Notes on a nanobody against a gluconate 2-dehydrogenase subunit 3 family protein

The target is a gluconate 2-dehydrogenase subunit 3 family protein from Pseudomonadota, and the binder is a nanobody; each chain is numbered sequentially as shown.

Target sequence: MSNEPLTALECSVLDRLADTLIPPARDAICASQAGVSGPLLVQAETYAPDLPGRLRAVVSEATGIEPAAALTALKLRDSAAYDAFCETIAAIYFLSPQVRATIGFAGREPKPARVEVSDLEDLLMPVLEAGFAPRAV

Starting binder sequence: QVQLVESGGGLVQAGGTLKLSCAASGSISNAQLMAWYRQAPGKQRELVASIIAGIVTDYADSVKGRFTISKDNAENTLYLRMNSLKPEDTAVYYCKAVRISDPEWYEYWGQGTQVTVSS

The predicted pose of the binder on its target:
Amino acid sequence: MSNEPLTALECSVLDRLADTLIPPARDAICASQAGVSGPLLVQAETYAPDLPGRLRAVVSEATGIEPAAALTALKLRDSAAYDAFCETIAAIYFLSPQVRATIGFAGREPKPARVEVSDLEDLLMPVLEAGFAPRAV
Amino acid sequence: QVQLVESGGGLVQAGGTLKLSCAASGSISNAQLMAWYRQAPGKQRELVASIIAGIVTDYADSVKGRFTISKDNAENTLYLRMNSLKPEDTAVYYCKAVRISDPEWYEYWGQGTQVTVSS
């Protein structure tokens, strides 16, 4: 039961969550375009047969919720489960030969070397206000 | 702070064996994708072997059956065991690691270790 294939709706939710974690980049396709809920998931199941059930656990709590909000809520509620989900999505994504070729092809600078100066300010504000909930409204 | 440190290179006779190591530290610990690349003088850098989640391996055709990639998760160290070495394997070998840790991507190269195979 827990290891049954994801339904079409469950795959849609998974793709939206995965694309929030791995959006399209200049030279790399996003998670859904790589097939994270499709061919790559089928391939990943050969290594981890319980994977559909583990993904469904996150997907079911995210259904009907904006993907970024659902991921933020998961991170706050259970940071270990959030980390495991992110690591799992990234591992499935890297099963794509196209993705691996793109990543290894350019000899790129370390990410997030392309982070804007405003992102640095956002990083600093929570430290300066330690002990209180979110920076914005 | 990210560090990828290769070791284990050197001079070896054709037919010999070498084991390369790449120690990862900092935010690149637990990288989902790690790989060995090599670059011979005057040639383009090429992928030698990759490993995903410490489990799923892939190899360049030129090294299949001779080289073995593995990862020790407890020591966060990537290995390349190279058997039946040929002069054509002479190159600088580079470790690469990629980690996606929302919202950040970390992609780092080591500085390389020289492998020289004499005939």

No experiment stands behind what follows: the structures and the effects on binding alike are computed predictions.

The first design puts tyrosine in place of Leu33 and threonine in place of Pro103. Leu33, in CDR1, packs against the target's Phe94 and Arg100, while Pro103, in CDR3, has no lasting contact. The two changes together seem to help, by prediction, and both are carried into the template. Tyr33 keeps its two partners and adds target Ile103, and Thr103 now packs on target Leu21. Elsewhere the binder's Arg99 and Asp102 form salt bridges with target Glu87 and Lys75. The added charge pairs and the larger aromatic surface plausibly contribute, but the pair cannot be separated.

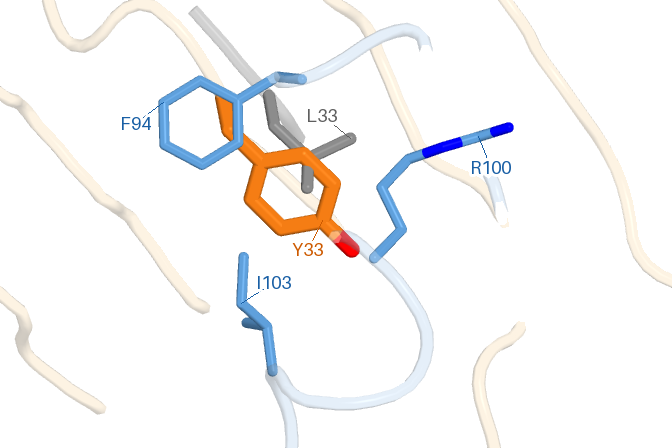
Tyrosine in place of Leu33, with the old side chain in gray, the new one in orange and the target's Phe94, Arg100 and Ile103 in blue. Here and below, any dashes link polar atoms that lie close in one sampled model; the discussion ignores those that don't recur across predictions.

The second design changes CDR2, with aspartate in place of Ser50 and valine in place of Ile52. Ser50 only grazes the target's Arg100; Ile52 packs on Ala91, Phe94, Leu95 and Arg100. Applied to this binder, the pair is predicted to yield a tighter binder of the target, and it joins the template. Asp50 forms a salt bridge with Arg100, while the smaller Val52 gives up Arg100 but keeps its other three partners. An acid facing an arginine is a natural match, which may be why the exchange pays.

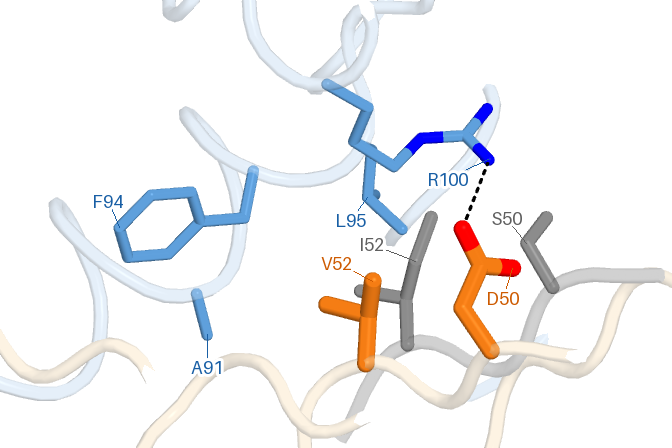
Aspartate in place of Ser50 and valine in place of Ile52, near the target's Ala91, Phe94, Leu95 and Arg100.

Next come isoleucine in place of Val56 and aspartate in place of Trp105. Val56, in CDR2, packs on the target's Tyr47 and Leu95; Trp105, in CDR3, covers Tyr93, Phe94 and Arg135. After these substitutions the binder is predicted to show a large loss in affinity relative to the template, which stays unchanged. Ile56 holds the same two partners, but Asp105 comes no nearer than a light touch on target Lys111. A small charged side chain cannot replace the broad aromatic surface of tryptophan, a likely part of the loss.

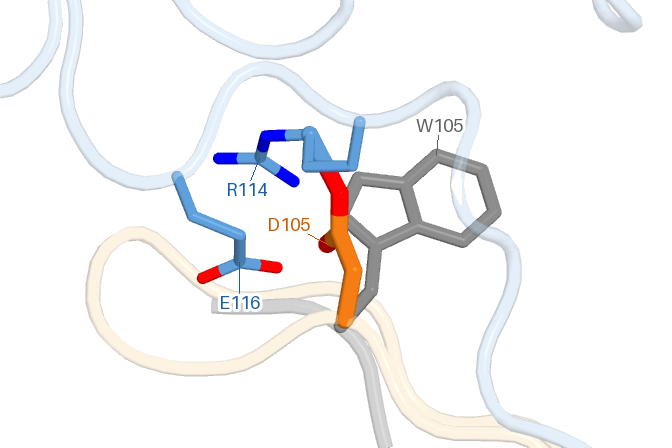
Aspartate in place of Trp105, near the target's Arg114 and Glu116, with the old binder laid onto the new pose.

Another design carries isoleucine in place of Val98 and tyrosine in place of Arg99, neighbors in CDR3. Val98 packs on the target's Phe94 and Ile103, and Arg99 pairs with Glu87 in a salt bridge. The double change seems to hurt badly, in the prediction, so the template stands. Ile98 keeps both contacts, whereas Tyr99 finds no stable partner. The salt bridge from the binder's Asp58 to target Arg100 also disappears. Losing two charge pairs is a reasonable explanation, though the added bulk at 98 may matter too.

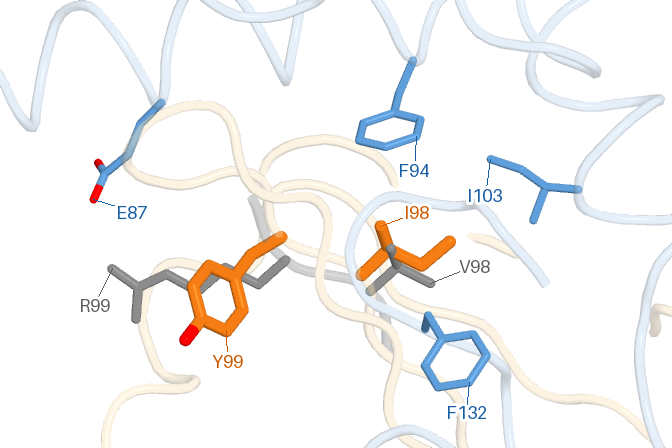
Isoleucine in place of Val98 and tyrosine in place of Arg99, near the target's Glu87, Phe94, Ile103 and Phe132.

Position 105 returns with glutamine in place of Trp105, joined by tryptophan in place of Tyr108. Trp105 still packs on the target's Tyr93, Phe94 and Arg135, and Tyr108, also in CDR3, merely brushes Ala113. This pair, applied to the binder, is predicted to yield a looser binder of the target, and the template is kept. Neither new residue makes a lasting contact. Glutamine is polar and has no ring, so it is probably a poor substitute against an aromatic surface.

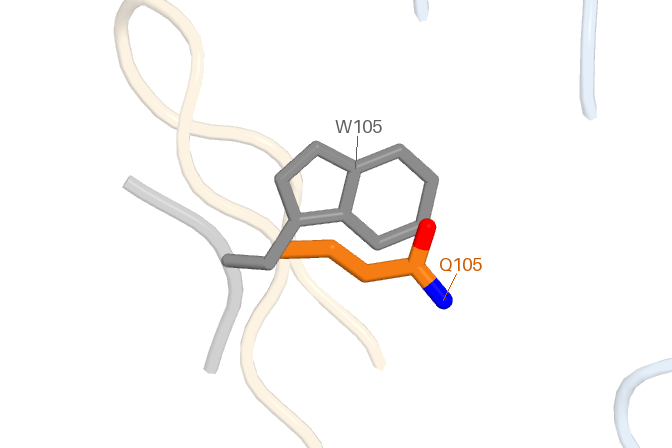
Glutamine in place of Trp105, with the old binder laid onto the new pose and no target residue close enough to be drawn.

The following design has arginine in place of Tyr33 and lysine in place of Tyr108. Tyr33 packs on the target's Phe94, Arg100 and Ile103; Tyr108 has only its slight touch on Ala113. With both in place, the binder is predicted to show a severe loss in affinity relative to the template, and neither is kept. Arg33 retains only Phe94, Lys108 has no steady partner, and the salt bridge between the binder's Asp58 and target Arg100 is gone. Placing a positive charge at 33, close to target Arg100, probably invites repulsion.

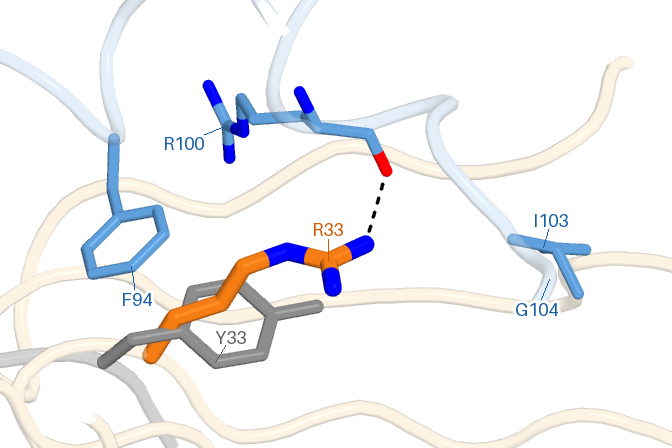
Arginine in place of Tyr33, near the target's Phe94, Arg100, Ile103 and Gly104.

Now aspartate replaces Tyr33 and arginine replaces Ile100. Tyr33 has the contacts just described, and Ile100, in CDR3, sits among the target's Ile22, Ala90, Tyr93 and Phe94. The combination seems to hurt a great deal, as predicted, and the template does not move. The model settles on no reliable placement for this binder, so its new contacts cannot be read. Still, a charged arginine is an unlikely occupant for a mostly hydrophobic site.

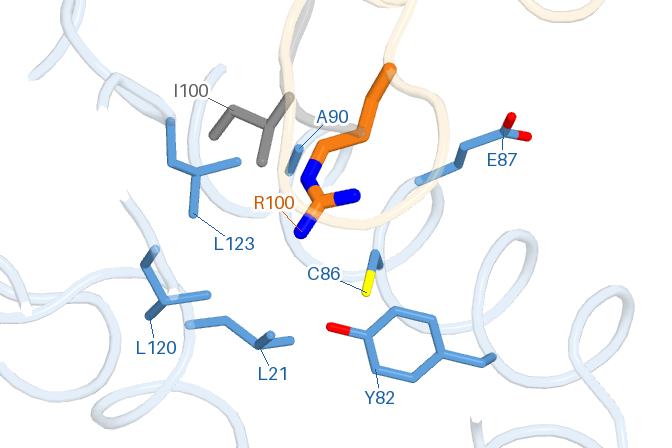
Arginine in place of Ile100, near target residues including Leu21, Tyr82, Glu87 and Ala90.

Position 33 appears again, with leucine in place of Tyr33 and glutamate in place of Tyr108. Before the change, Tyr33 touches the target's Phe94, Arg100 and Ile103, and Tyr108 barely meets Ala113. Together these are predicted to yield a tighter binder of the target, and both enter the template, which regains the original Leu33. Leu33 gives up Ile103, while Glu108 packs on Pro112 and Ala113 and hydrogen-bonds to the backbone of Ala113. Those new contacts at 108 offer a plausible reason, though this design alone cannot divide the credit.

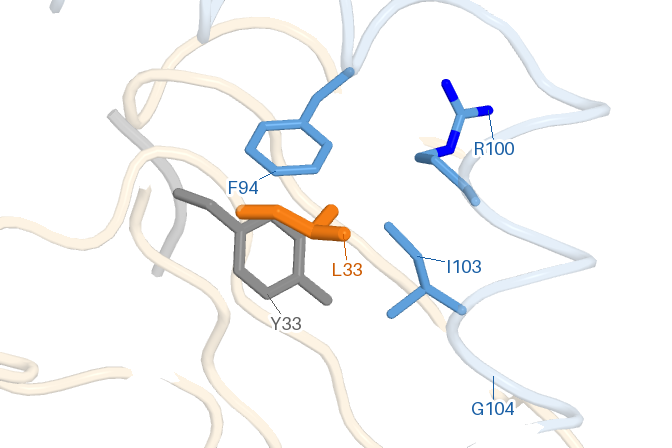
Leucine in place of Tyr33, near the target's Phe94, Arg100, Ile103 and Gly104.

From this template, threonine takes the place of Val98 and tyrosine the place of Glu108. Val98 packs on the target's Phe94 and Ile103; Glu108 has the packing and hydrogen bond just gained. The binder is then predicted to show a loss in affinity relative to the template, which is retained. Thr98 keeps Phe94 but loses Ile103, and Tyr108 keeps only the packing on Ala113. A more polar residue at 98 and a missing hydrogen bond at 108 could each weaken the fit.

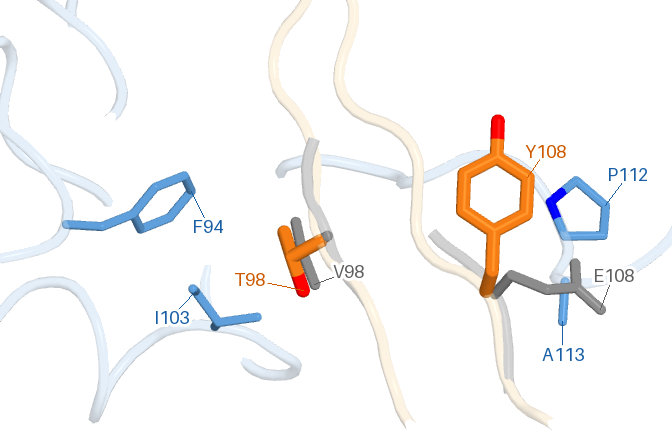
Threonine in place of Val98 and tyrosine in place of Glu108, near the target's Phe94, Ile103, Pro112 and Ala113, with the old binder laid onto the new pose.

The same tyrosine in place of Glu108 comes next with serine in place of Asp50. Asp50 packs on the target's Arg100 and forms a salt bridge with it, and Glu108 still holds Pro112 and Ala113. This pair seems to hurt, by prediction, and is dropped. Ser50 manages a hydrogen bond to Arg100, while Tyr108 just grazes Val115. Serine carries no charge to pair with arginine, so a weaker interaction there is a sensible inference.

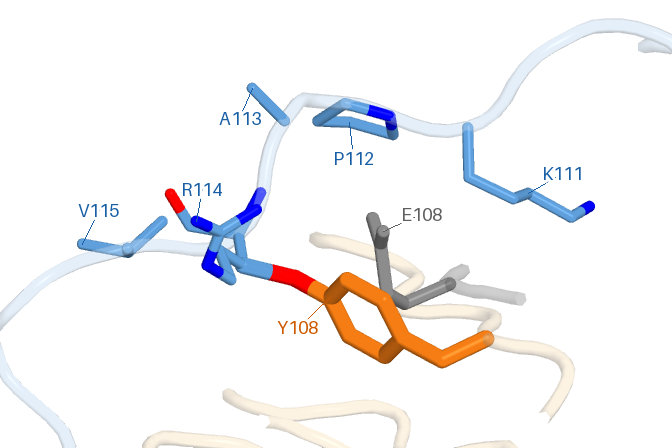
Tyrosine in place of Glu108, near the target's Lys111, Pro112, Ala113, Arg114 and Val115.

In the next design, tyrosine stands in place of Gly26 and also in place of Leu33, both in CDR1. Gly26 has no steady contact with the target, and Leu33 packs on Phe94 and Arg100. The two tyrosines are predicted to yield a much looser binder of the target, so the template remains. Yet contacts are gained: Tyr26 packs on target Ala113 and Tyr33 reaches Ile103 again. The contacts therefore do not explain the result; a large ring replacing glycine may strain the loop, but that is only a guess.

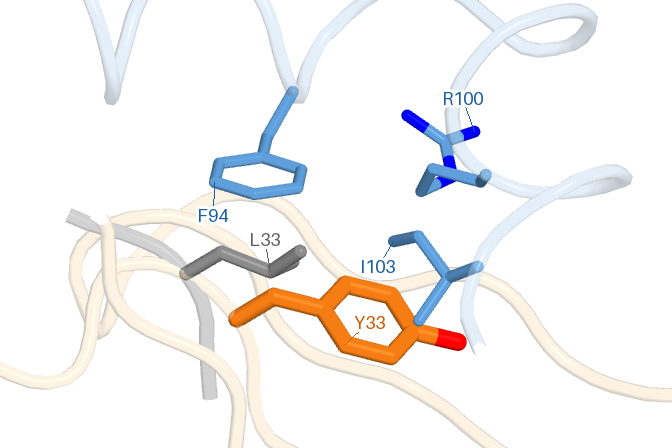
Tyrosine in place of Leu33, near the target's Phe94, Arg100 and Ile103.

Phenylalanine in place of Val56 is paired with asparagine in place of Glu107. Val56 packs on the target's Tyr47 and Leu95, and Glu107, in CDR3, lightly touches Ile103, Gly107 and Pro112. After this pair of substitutions, the binder is expected to show a loss in affinity relative to the template, which is unchanged. Phe56 keeps both partners, and Asn107 has none that last. The binder's Lys96 also trades its hydrogen bond to the backbone of target Ile103 for packing on that residue. Losing that polar contact may account for some of the drop.

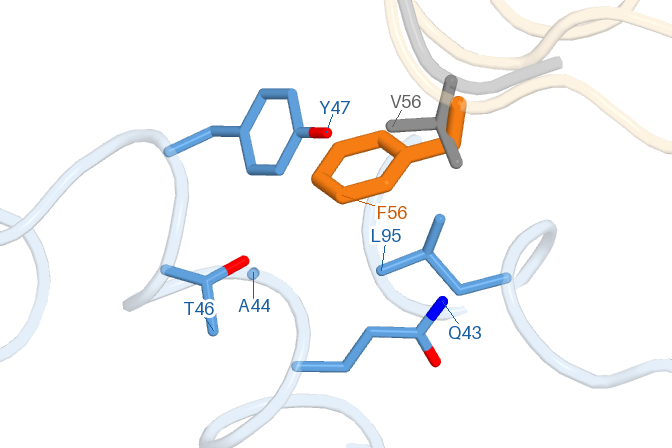
Phenylalanine in place of Val56, near the target's Gln43, Ala44, Thr46, Tyr47 and Leu95.

Leucine now replaces Gly26 and aspartate replaces Glu108. Gly26 makes no steady contact; Glu108 packs on the target's Pro112 and Ala113 and hydrogen-bonds to the backbone of Ala113. The double change seems to hurt, the prediction says, and it goes no further. Leu26 touches nothing steadily, and Asp108 loses all of glutamate's contacts. Aspartate has the same charge on a shorter side chain, so it may simply fall short.

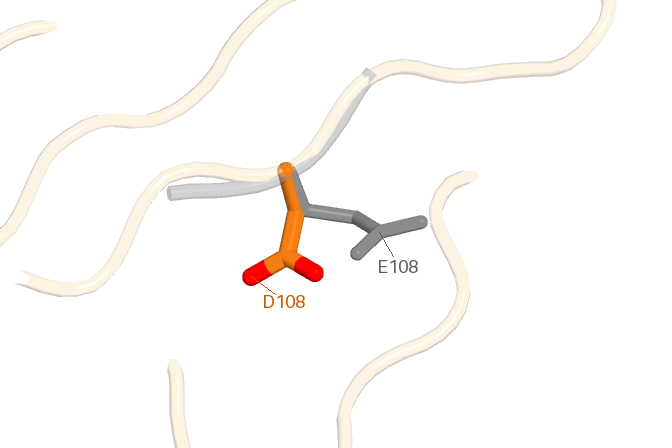
Aspartate in place of Glu108, with the old binder laid onto the new pose and no target residue close enough to be drawn.

Two CDR1 neighbors change next: glutamate in place of Gln32 and threonine in place of Leu33. Gln32 hydrogen-bonds to the target's Glu87 and packs on Ala90, Ala91 and Phe94; Leu33 packs on Phe94 and Arg100. Applied to this binder, the pair is predicted to yield a far looser binder, and the template holds. Glu32 keeps its packing but loses the hydrogen bond, and Thr33 loses Arg100. Two acids facing each other at 32 and 87 would be expected to repel.

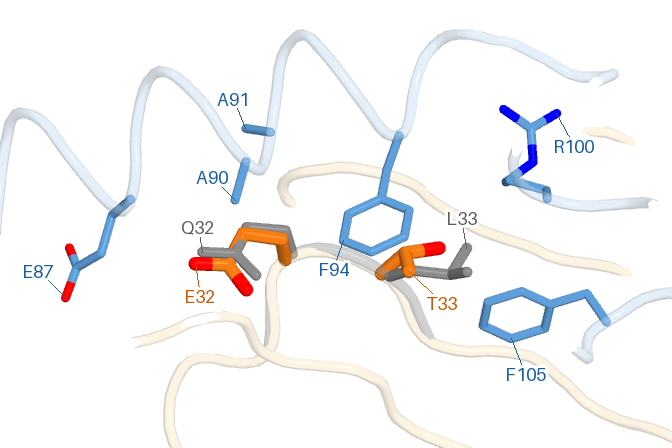
Glutamate in place of Gln32 and threonine in place of Leu33, near target residues including Glu87, Ala90, Phe94 and Arg100, with the old binder laid onto the new pose.

In CDR3, glycine takes the place of Tyr106 and phenylalanine that of Glu108. Tyr106 has no steady contact, while Glu108 has its packing and backbone hydrogen bond at the target's Pro112 and Ala113. The binder is predicted to show a large loss in affinity relative to the template, and both substitutions are set aside. Neither new residue finds a lasting partner, and the binder's Trp105 comes away from target Tyr93 and Phe94. Phenylalanine cannot form the side-chain hydrogen bond that glutamate makes, one likely cost among several.

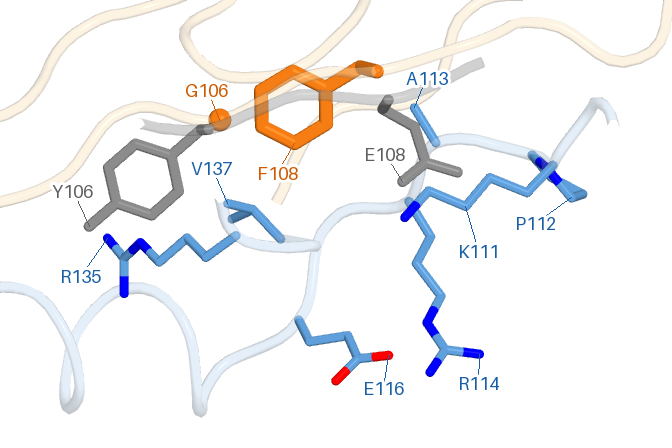
Phenylalanine in place of Glu108 and glycine in place of Tyr106, near target residues including Lys111, Pro112, Ala113 and Arg114.

Methionine in place of Val56 comes with leucine in place of Thr103. Val56 packs on the target's Tyr47 and Leu95, and Thr103 on Leu21. This combination seems to hurt, in the computed ranking, and the template is kept. Both new residues preserve those contacts, but the binder's Asp102 loses its hydrogen bond to target Tyr82. That loss, next door to position 103, may be part of the reason; the direct contacts offer no other.

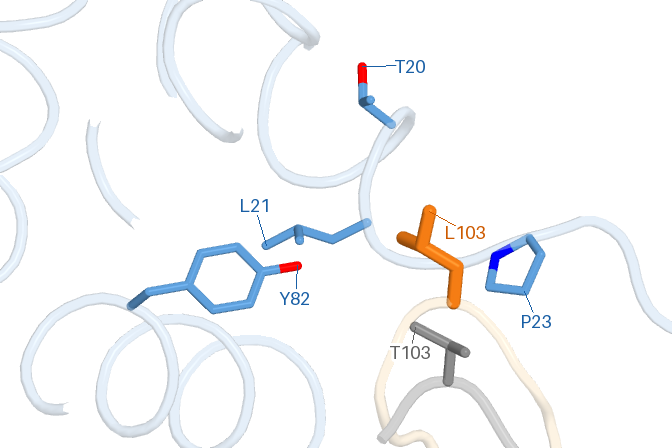
Leucine in place of Thr103, near the target's Thr20, Leu21, Pro23 and Tyr82.

Both CDR2 acids change in the next design, with tyrosine in place of Asp50 and glutamine in place of Asp58. Each aspartate forms a salt bridge with the target's Arg100. Together the substitutions are predicted to yield a much looser binder of the target, so the acids stay in the template. Tyr50 still packs on Arg100 and hydrogen-bonds to it, but Gln58 turns to Pro110. Arg100 is left without either negative partner, which fits the size of the loss.

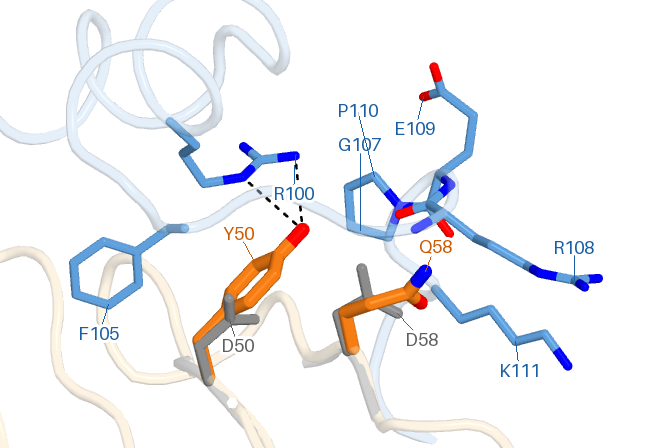
Tyrosine in place of Asp50 and glutamine in place of Asp58, near target residues including Arg100, Gly107, Glu109 and Pro110, with the old binder laid onto the new pose.

The last design has glutamate in place of Ile28 and, once more, tyrosine in place of Glu108. Ile28, in CDR1, has no steady contact, and Glu108 makes its usual ones with the target's Pro112 and Ala113. With these changes the binder is predicted to show a loss in affinity relative to the template, which stands. Neither new residue holds a lasting contact. The absence of glutamate's hydrogen bond again offers a likely reason, although a new charge at 28 could also play a part.

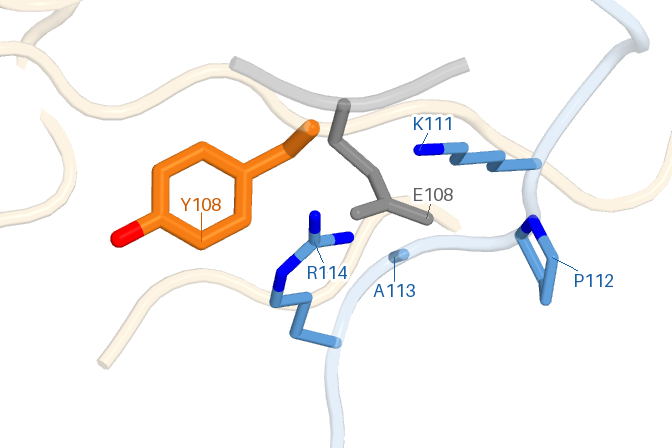
Tyrosine in place of Glu108, near the target's Lys111, Pro112, Ala113 and Arg114.

The best design overall is thus the one that brought in Leu33 and Glu108. It differs from the start by Asp50, Val52, Thr103 and Glu108, and is predicted to bind far better than the starting binder.

Final binder sequence: QVQLVESGGGLVQAGGTLKLSCAASGSISNAQLMAWYRQAPGKQRELVADIVAGIVTDYADSVKGRFTISKDNAENTLYLRMNSLKPEDTAVYYCKAVRISDTEWYEEWGQGTQVTVSS

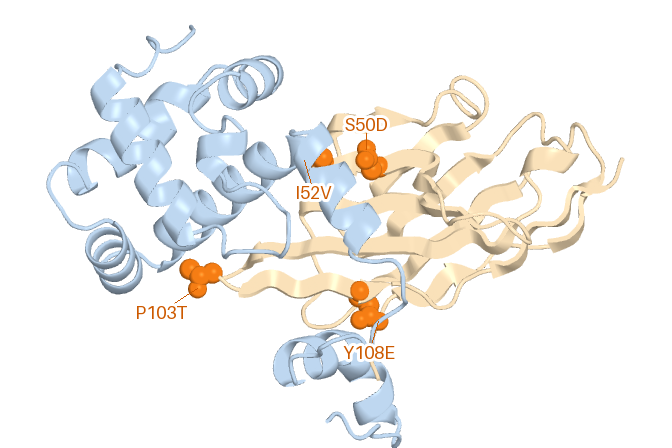
The whole final complex, with the target in pale blue, the binder in pale orange and the side chains that differ from the start as orange spheres.

What does this target want from a binder? The predictions favor negative charge facing target Arg100, supplied by Asp50 and Asp58. Serine at 50, and tyrosine at 50 joined with glutamine at 58, both appear in weaker designs. Around target Phe94, they favor hydrophobic side chains: Leu33, Val52, Val98, Ile100 and Trp105. Position 33 tolerates leucine or tyrosine in good designs, while arginine, aspartate and threonine there all accompany large losses. At 105, aspartate and glutamine both forfeit the tryptophan's packing.

At the edge of the site, Glu108 is favored for its contacts with target Pro112 and Ala113. Tyrosine in its place accompanies a loss with three different partners, and aspartate and phenylalanine fare no better, though always alongside another change. Arg99 and Gln32 both suit target Glu87, one by charge and the other by a neutral hydrogen bond, so an acid at 32 is best avoided.

Some lessons stay tentative. Isoleucine, phenylalanine and methionine at 56 all keep valine's contacts, yet each sits in a weaker design with a second substitution, so valine is only the safer choice. The same caution applies to threonine at 103 and to glycine at 26, where larger residues appear only in weaker pairs. A preserved contact, or even a new one, does not guarantee a better predicted binder.